# Design review: a minibinder for an Aureobasidium Cryptic loci regulator 2 domain

The target is the Cryptic loci regulator 2 N-terminal domain-containing protein from Aureobasidium.

Target sequence: MVHVLFRNKRVAVRDIDLSQITSLESDPQHRPSAKSKYIPVPDSVFLELLTSSFNNHETAGSMVAELNCDRVRFVGGLPPGFACYEAPPKDGRHDRYIYGHHESTRNSFHADKLFRSFSSFVPHVYWIICDQVVIGNLPRGCKCFHCVAQRTPAPVNA

Starting binder: MTTKERVYALMDKLVEEDGVNFKTEQKRDDYIQASTFKILGEYPFDIHELYNLIYDYMYDKGL

All structures here are generated by a model, and every effect on binding is predicted from them rather than measured.

## Y51F

Binder Tyr51, in helix 3, packs against target Phe145 and His146, and Y51F removes its hydroxyl. The mutant ranks about level with the starting design, which remains the current lead. Phe51 keeps the same partners, and binder His48 gains a hydrogen bond to target His146. The ring, rather than the hydroxyl, appears to do the work here.

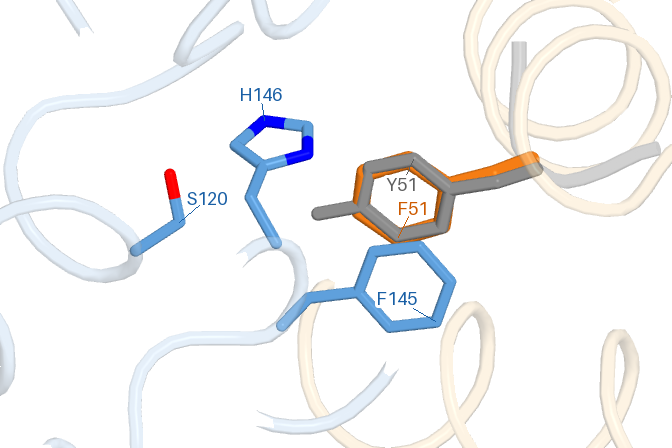
Y51F near target Ser120, Phe145 and His146, with the old side chain in gray, the new one in orange and target residues in blue. Dashes in these pictures mark polar contacts in a single prediction; the text goes by what most predictions agree on, which may be fewer bonds.

## Q26H

In helix 2, binder Gln26 lies against target His57, Glu58 and Ser119, hydrogen bonding to His57 and the backbone of Glu58. The calculation disfavors histidine in its place. His26 still bonds to His57 and Glu58 but no longer packs on Ser119. Binder Glu25 also loses a hydrogen bond to that serine, and binder Tyr59 leaves target Lys90, although binder Glu49 picks up target His110. Glutamine's flexible arm may span this polar patch better than a rigid ring.

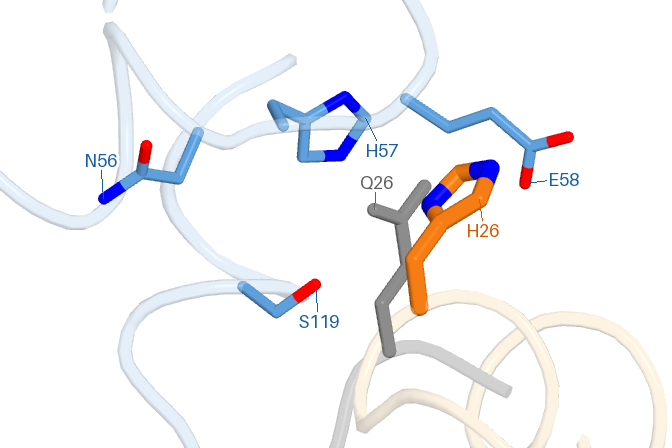
Q26H beside target Asn56, His57, Glu58 and Ser119.

## Y55R

Binder Tyr55, in helix 3, rests on target Arg116, and Y55R exchanges its ring for a positively charged side chain. By the model, this mutant is far less likely to bind than the current lead. No reliable bound arrangement emerges, so there are no new contacts to interpret. Plausibly, the change replaces a useful aromatic contact with repulsion between arginines.

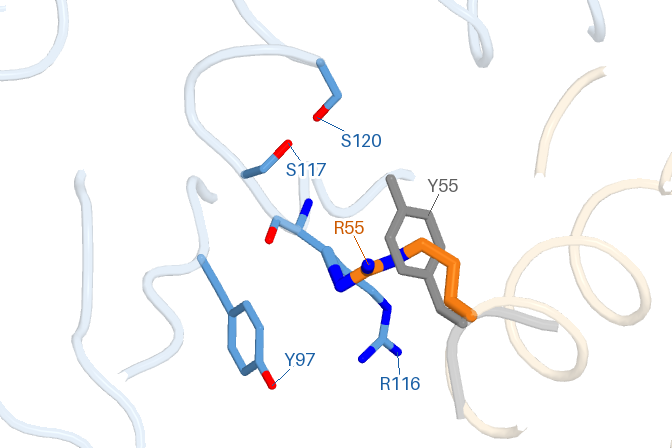
Y55R with target Tyr97, Arg116, Ser117 and Ser120.

## Y55W

Y55W instead enlarges the ring that binder Tyr55 lays against target Arg116. The mutant ranks higher and becomes the current lead. Trp55 keeps the packing on Arg116, and binder Glu49 comes into contact with target His110. A broad, electron-rich indole is a good partner for arginine, which could explain why tryptophan outranks tyrosine here while a positive charge fares so poorly.

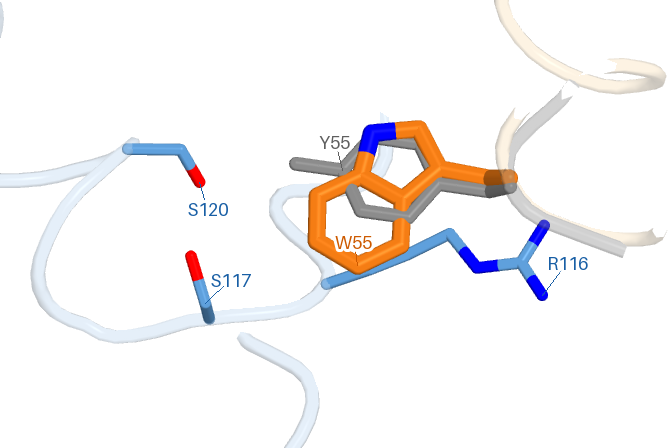
Y55W with target Arg116, Ser117 and Ser120.

## Y51W in the Y55W background

Y51W puts a larger ring where binder Tyr51 meets target Phe145 and His146. The change is disfavored by the calculation and is not kept. Trp51 touches the same residues, and hydrogen bonds appear from binder Asp29 to the target Ser120 backbone and from binder His48 to target His146. These contacts do not explain the drop. Since phenylalanine is tolerated, the site may simply fit a single ring best.

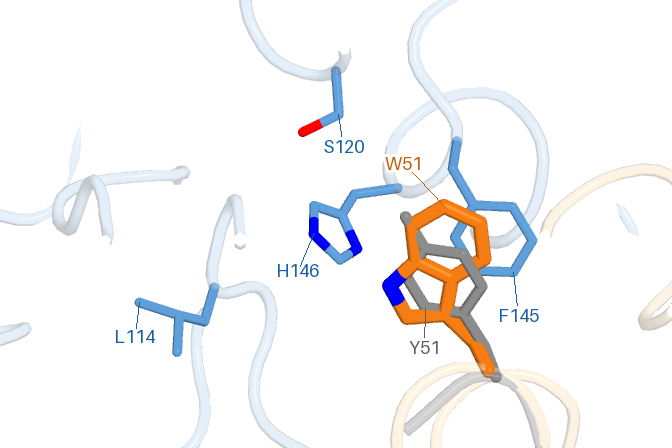
Y51W among target Leu114, Ser120, Phe145 and His146.

## I47Y

Binder Ile47, early in helix 3, packs on target Phe145 and Ala149. With tyrosine there, the design ranks far below the current lead. Tyr47 retains Ala149 but loses Phe145. Across the interface, the salt bridge from binder Lys27 to target Glu58 disappears, while binder Asp29 gains a bond to the target Ser120 backbone. The long ring probably cannot settle where the compact isoleucine does, and may shift the whole binder.

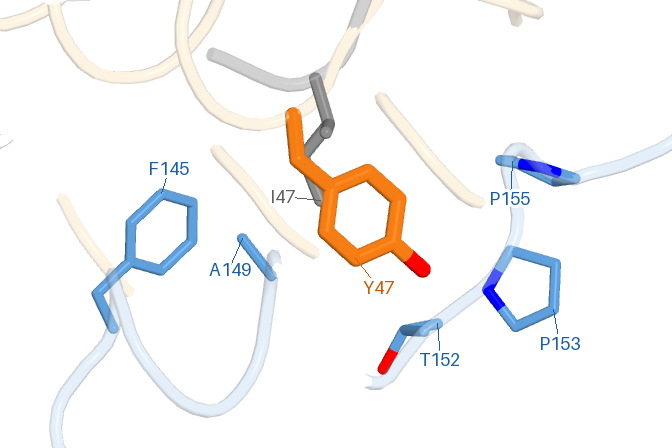
I47Y near target Phe145, Ala149, Thr152, Pro153 and Pro155.

## L63I

The binder's last residue, Leu63, sits in a loop and hydrogen bonds through its backbone to target Arg93. Swapping it for isoleucine leaves the ranking essentially unchanged, and leucine stays. Ile63 only grazes Arg93, which suggests that this terminal bond contributes little.

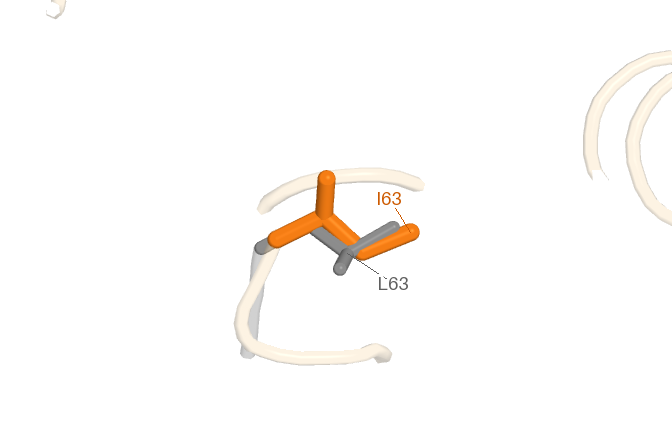
L63I, with no target residue near enough to be drawn.

## Y59R

Late in helix 3 of the current lead, binder Tyr59 packs on target Lys90 and bonds to it through its own backbone. The calculation favors arginine here, making Y55W+Y59R the current lead. Arg59 still packs on Lys90, and now forms a salt bridge with target Asp95 and a hydrogen bond to the backbone of target Pro88. The gain may come from a charge pairing that tyrosine cannot offer to this loop.

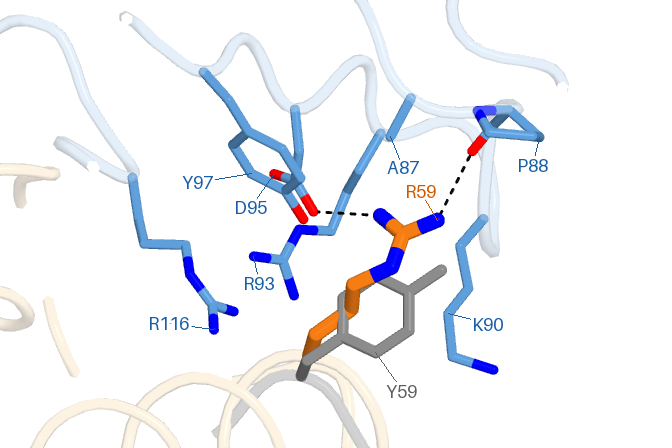
Y59R with target Ala87, Pro88, Lys90, Arg93, Asp95, Tyr97 and Arg116.

## D56K

Binder Asp56, in helix 3, forms a salt bridge with target Arg116, and D56K reverses its charge. The model rates the mutant less likely to bind than the current lead. Lys56 finds no lasting partner on the target. Binder Asn52 now packs on Arg116 and hydrogen bonds to it, but a neutral amide apparently cannot make up for the missing acid.

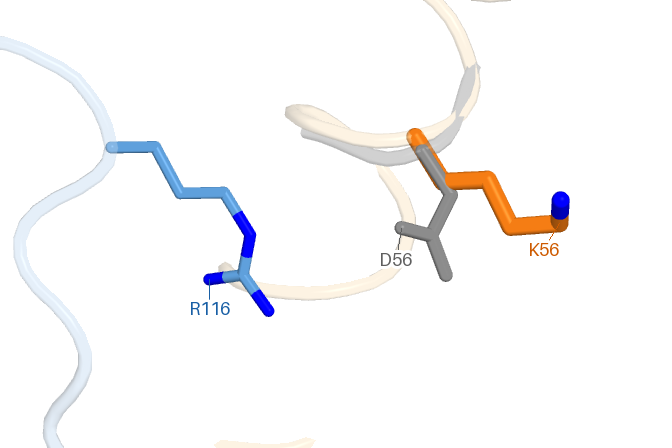
D56K next to target Arg116.

## D29L

In helix 2, binder Asp29 hydrogen bonds to target Ser117. Leucine, similar in size but nonpolar, is strongly disfavored by the calculation. Leu29 lies on target Ser119 and Ser120 without the hydrogen bond, and binder Gln33 loses its packing on target Phe145. Covering serine hydroxyls with a group that cannot bond to them is likely costly, and the disturbance seems to reach the next helical turn.

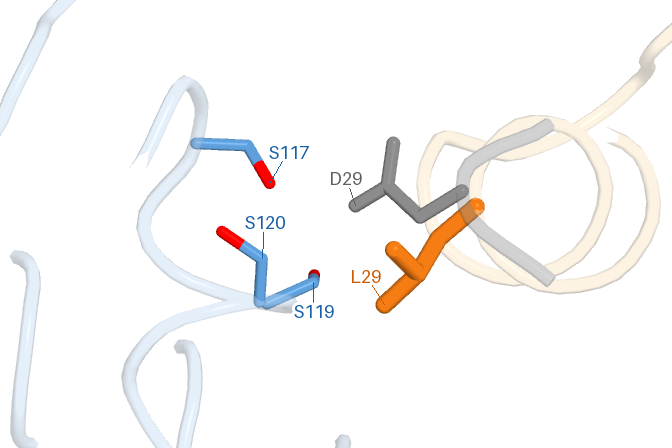
D29L facing target Ser117, Ser119 and Ser120.

## R28A

Binder Arg28, in helix 2, sits close to the like charge of target Arg93, and R28A trims it to a methyl group. The mutant ranks far lower than the current lead. Ala28 makes no persistent target contact, and binder Arg59 loses both its bond to the target Pro88 backbone and its packing on target Lys90. Arg28's own contacts do not account for so large a fall. It may support the binder's shape or orientation, so an apparent repulsion is not sufficient reason to remove a residue.

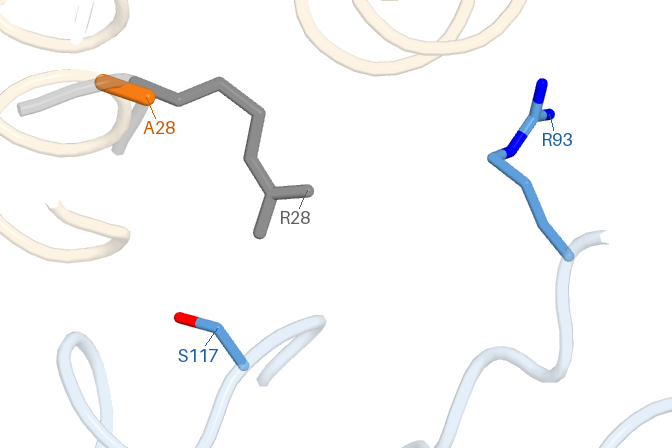
R28A with target Arg93 and Ser117.

## R59H

R59H shortens binder Arg59, which engages target Pro88, Lys90 and Asp95, to a mostly neutral ring. By the model, binding becomes less likely, so arginine stays. His59 keeps the packing on Lys90, but the salt bridge to Asp95 becomes an ordinary hydrogen bond and the bond to Pro88 is gone. Binder Leu63 also lets go of target Arg93. As with tyrosine, the lack of a full charge is a plausible weakness.

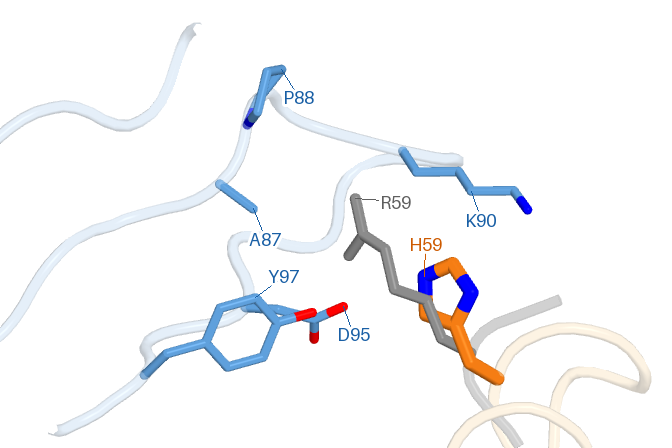
R59H among target Ala87, Pro88, Lys90, Asp95 and Tyr97.

## M58R

Binder Met58, in helix 3, only brushes target Arg93. The calculation is about indifferent to arginine here, and the change is not carried forward. Arg58 forms a salt bridge with target Asp95 but also approaches the positive Arg93. That residue, in turn, moves away from binder Arg28 and bonds to the backbone of binder Arg59 instead of Leu63. Attraction and repulsion may roughly cancel.

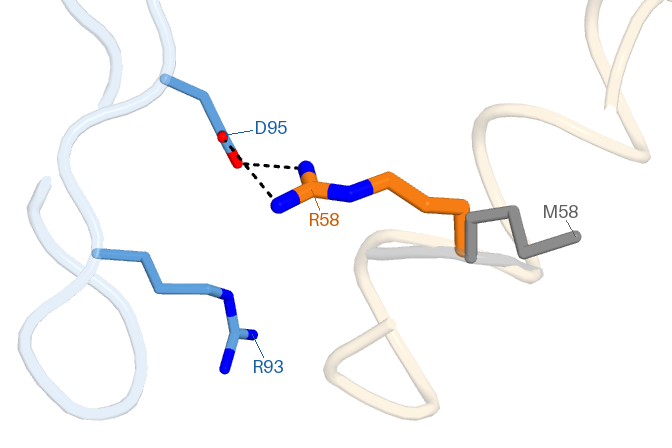
M58R beside target Arg93 and Asp95.

## Y51W in the Y55W+Y59R background

Tryptophan again replaces binder Tyr51 against target Phe145 and His146, now with Arg59 present. This mutant ranks below the current lead. Trp51 keeps both partners and also reaches target Arg116, while binder His48 bonds to target His146. The added contacts again bring no benefit, supporting the inference that an indole is too bulky for this position.

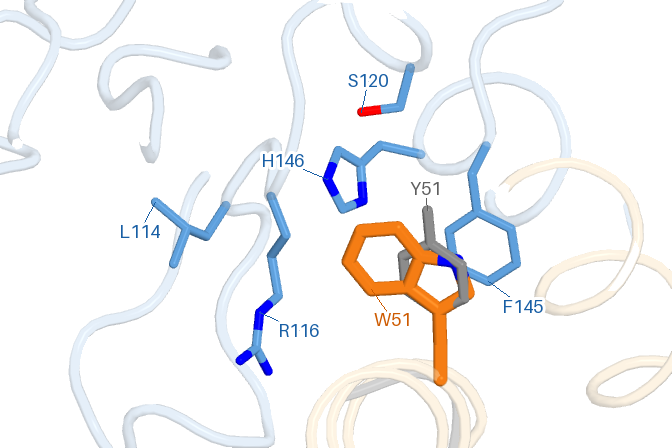
Y51W with target Leu114, Arg116, Ser120, Phe145 and His146.

## R59D

R59D reverses the charge of binder Arg59, which pairs with target Asp95 and also contacts target Pro88 and Lys90. The mutant is about as likely to bind as the current lead, by the model, and Arg59 is retained. Asp59 sits near the like charge of Asp95 but forms a salt bridge with target Arg116. The surrounding contacts rearrange: binder Trp55 and Asp29 reach target Ser117 and Ser120, respectively, while binder Glu49 and Leu63 lose target His110 and Arg93. With both an acid and a base in reach, position 59 seems to benefit from a salt bridge in either direction, something neither tyrosine nor histidine makes.

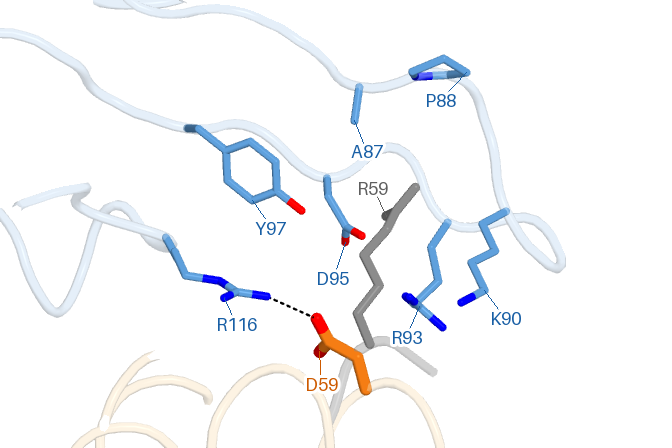
R59D with target Ala87, Pro88, Lys90, Arg93, Asp95, Tyr97 and Arg116.

## E25Y

Binder Glu25, in helix 2, packs on target Ser117 and Ser119 and hydrogen bonds to both the side chain and backbone of Ser119. Tyrosine is disfavored by the calculation, leaving the current lead in place. Tyr25 keeps Ser117 but turns from Ser119 to pack on target Arg93 and bond to target Asp95. Binder Asp29 and His48 gain contacts with target Ser120 and Ala149, respectively. The carboxylate's hold on Ser119 is probably worth more than these replacements.

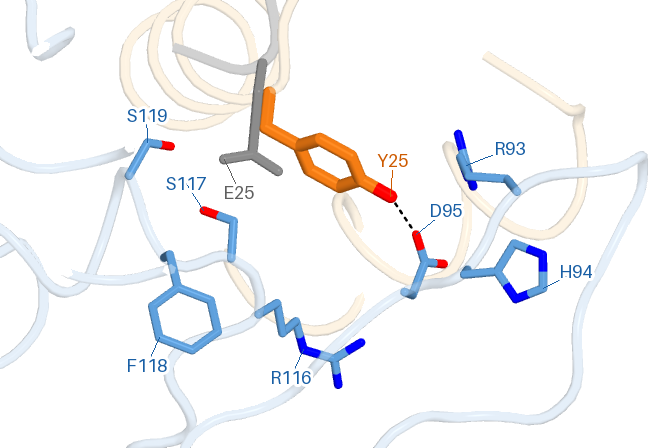
E25Y near target Arg93, His94, Asp95, Arg116, Ser117, Phe118 and Ser119.

## Q33W

Binder Gln33, in helix 2, lies against target Phe145, and Q33W replaces its amide with a large aromatic ring. The mutant ranks higher and takes over as the current lead. Trp33 keeps Phe145 and extends onto target Cys144 and Val148. An indole likely covers this hydrophobic surface more fully than polar glutamine can.

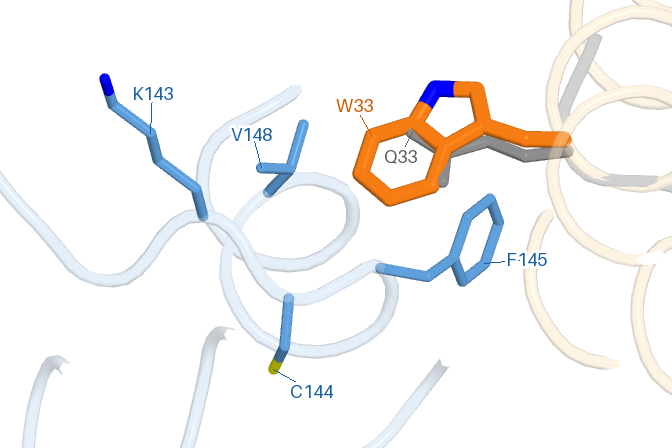
Q33W with target Lys143, Cys144, Phe145 and Val148.

## The final design: Q33W+Y55W+Y59R

The best design overall carries Q33W+Y55W+Y59R. It ranks far higher than the starting binder, and its interface is predicted with confidence.

Final binder: MTTKERVYALMDKLVEEDGVNFKTEQKRDDYIWASTFKILGEYPFDIHELYNLIWDYMRDKGL

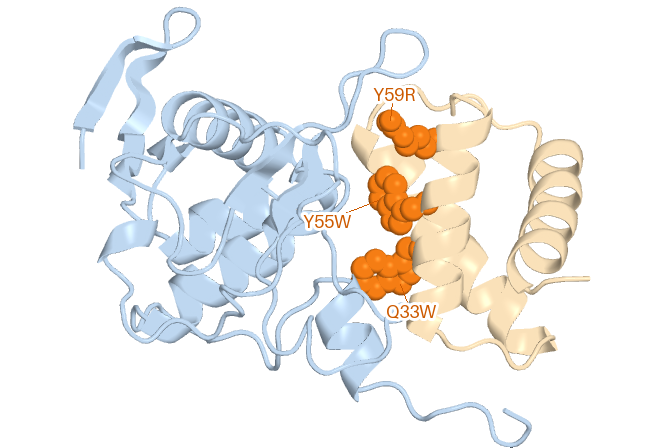
The whole final complex, with the target in pale blue, the binder in pale orange and the side chains that differ from the start as orange spheres.

## What this target wants from a binder

The predictions favor close hydrophobic packing around target Phe145, which is met by binder Trp33, Thr36, Phe37, Ile47 and Tyr51. Size preferences differ within this cluster. Binder position 33 benefits from tryptophan, position 51 does best with tyrosine or phenylalanine, and position 47 strongly prefers isoleucine to tyrosine.

At target Arg116, the model favors a broad aromatic ring at binder position 55 and an acid at 56. Binder position 59 does best with a charged side chain, either arginine pairing with target Asp95 or aspartate pairing with target Arg116.

Along target His57, Glu58, Ser117 and Ser119, the predictions favor the original hydrogen-bonding side chains of binder Glu25, Gln26 and Asp29. Binder Arg28 is also worth keeping, though its role is unclear. The changes tried at binder positions 58 and 63 make little computed difference.

The calculation argues against positive charges at binder positions 55 and 56, rings at 25 and 26, leucine at 29, and extra bulk at 47 and 51. Several lower-ranked mutants gain contacts, so a new contact alone is a poor guide to predicted binding.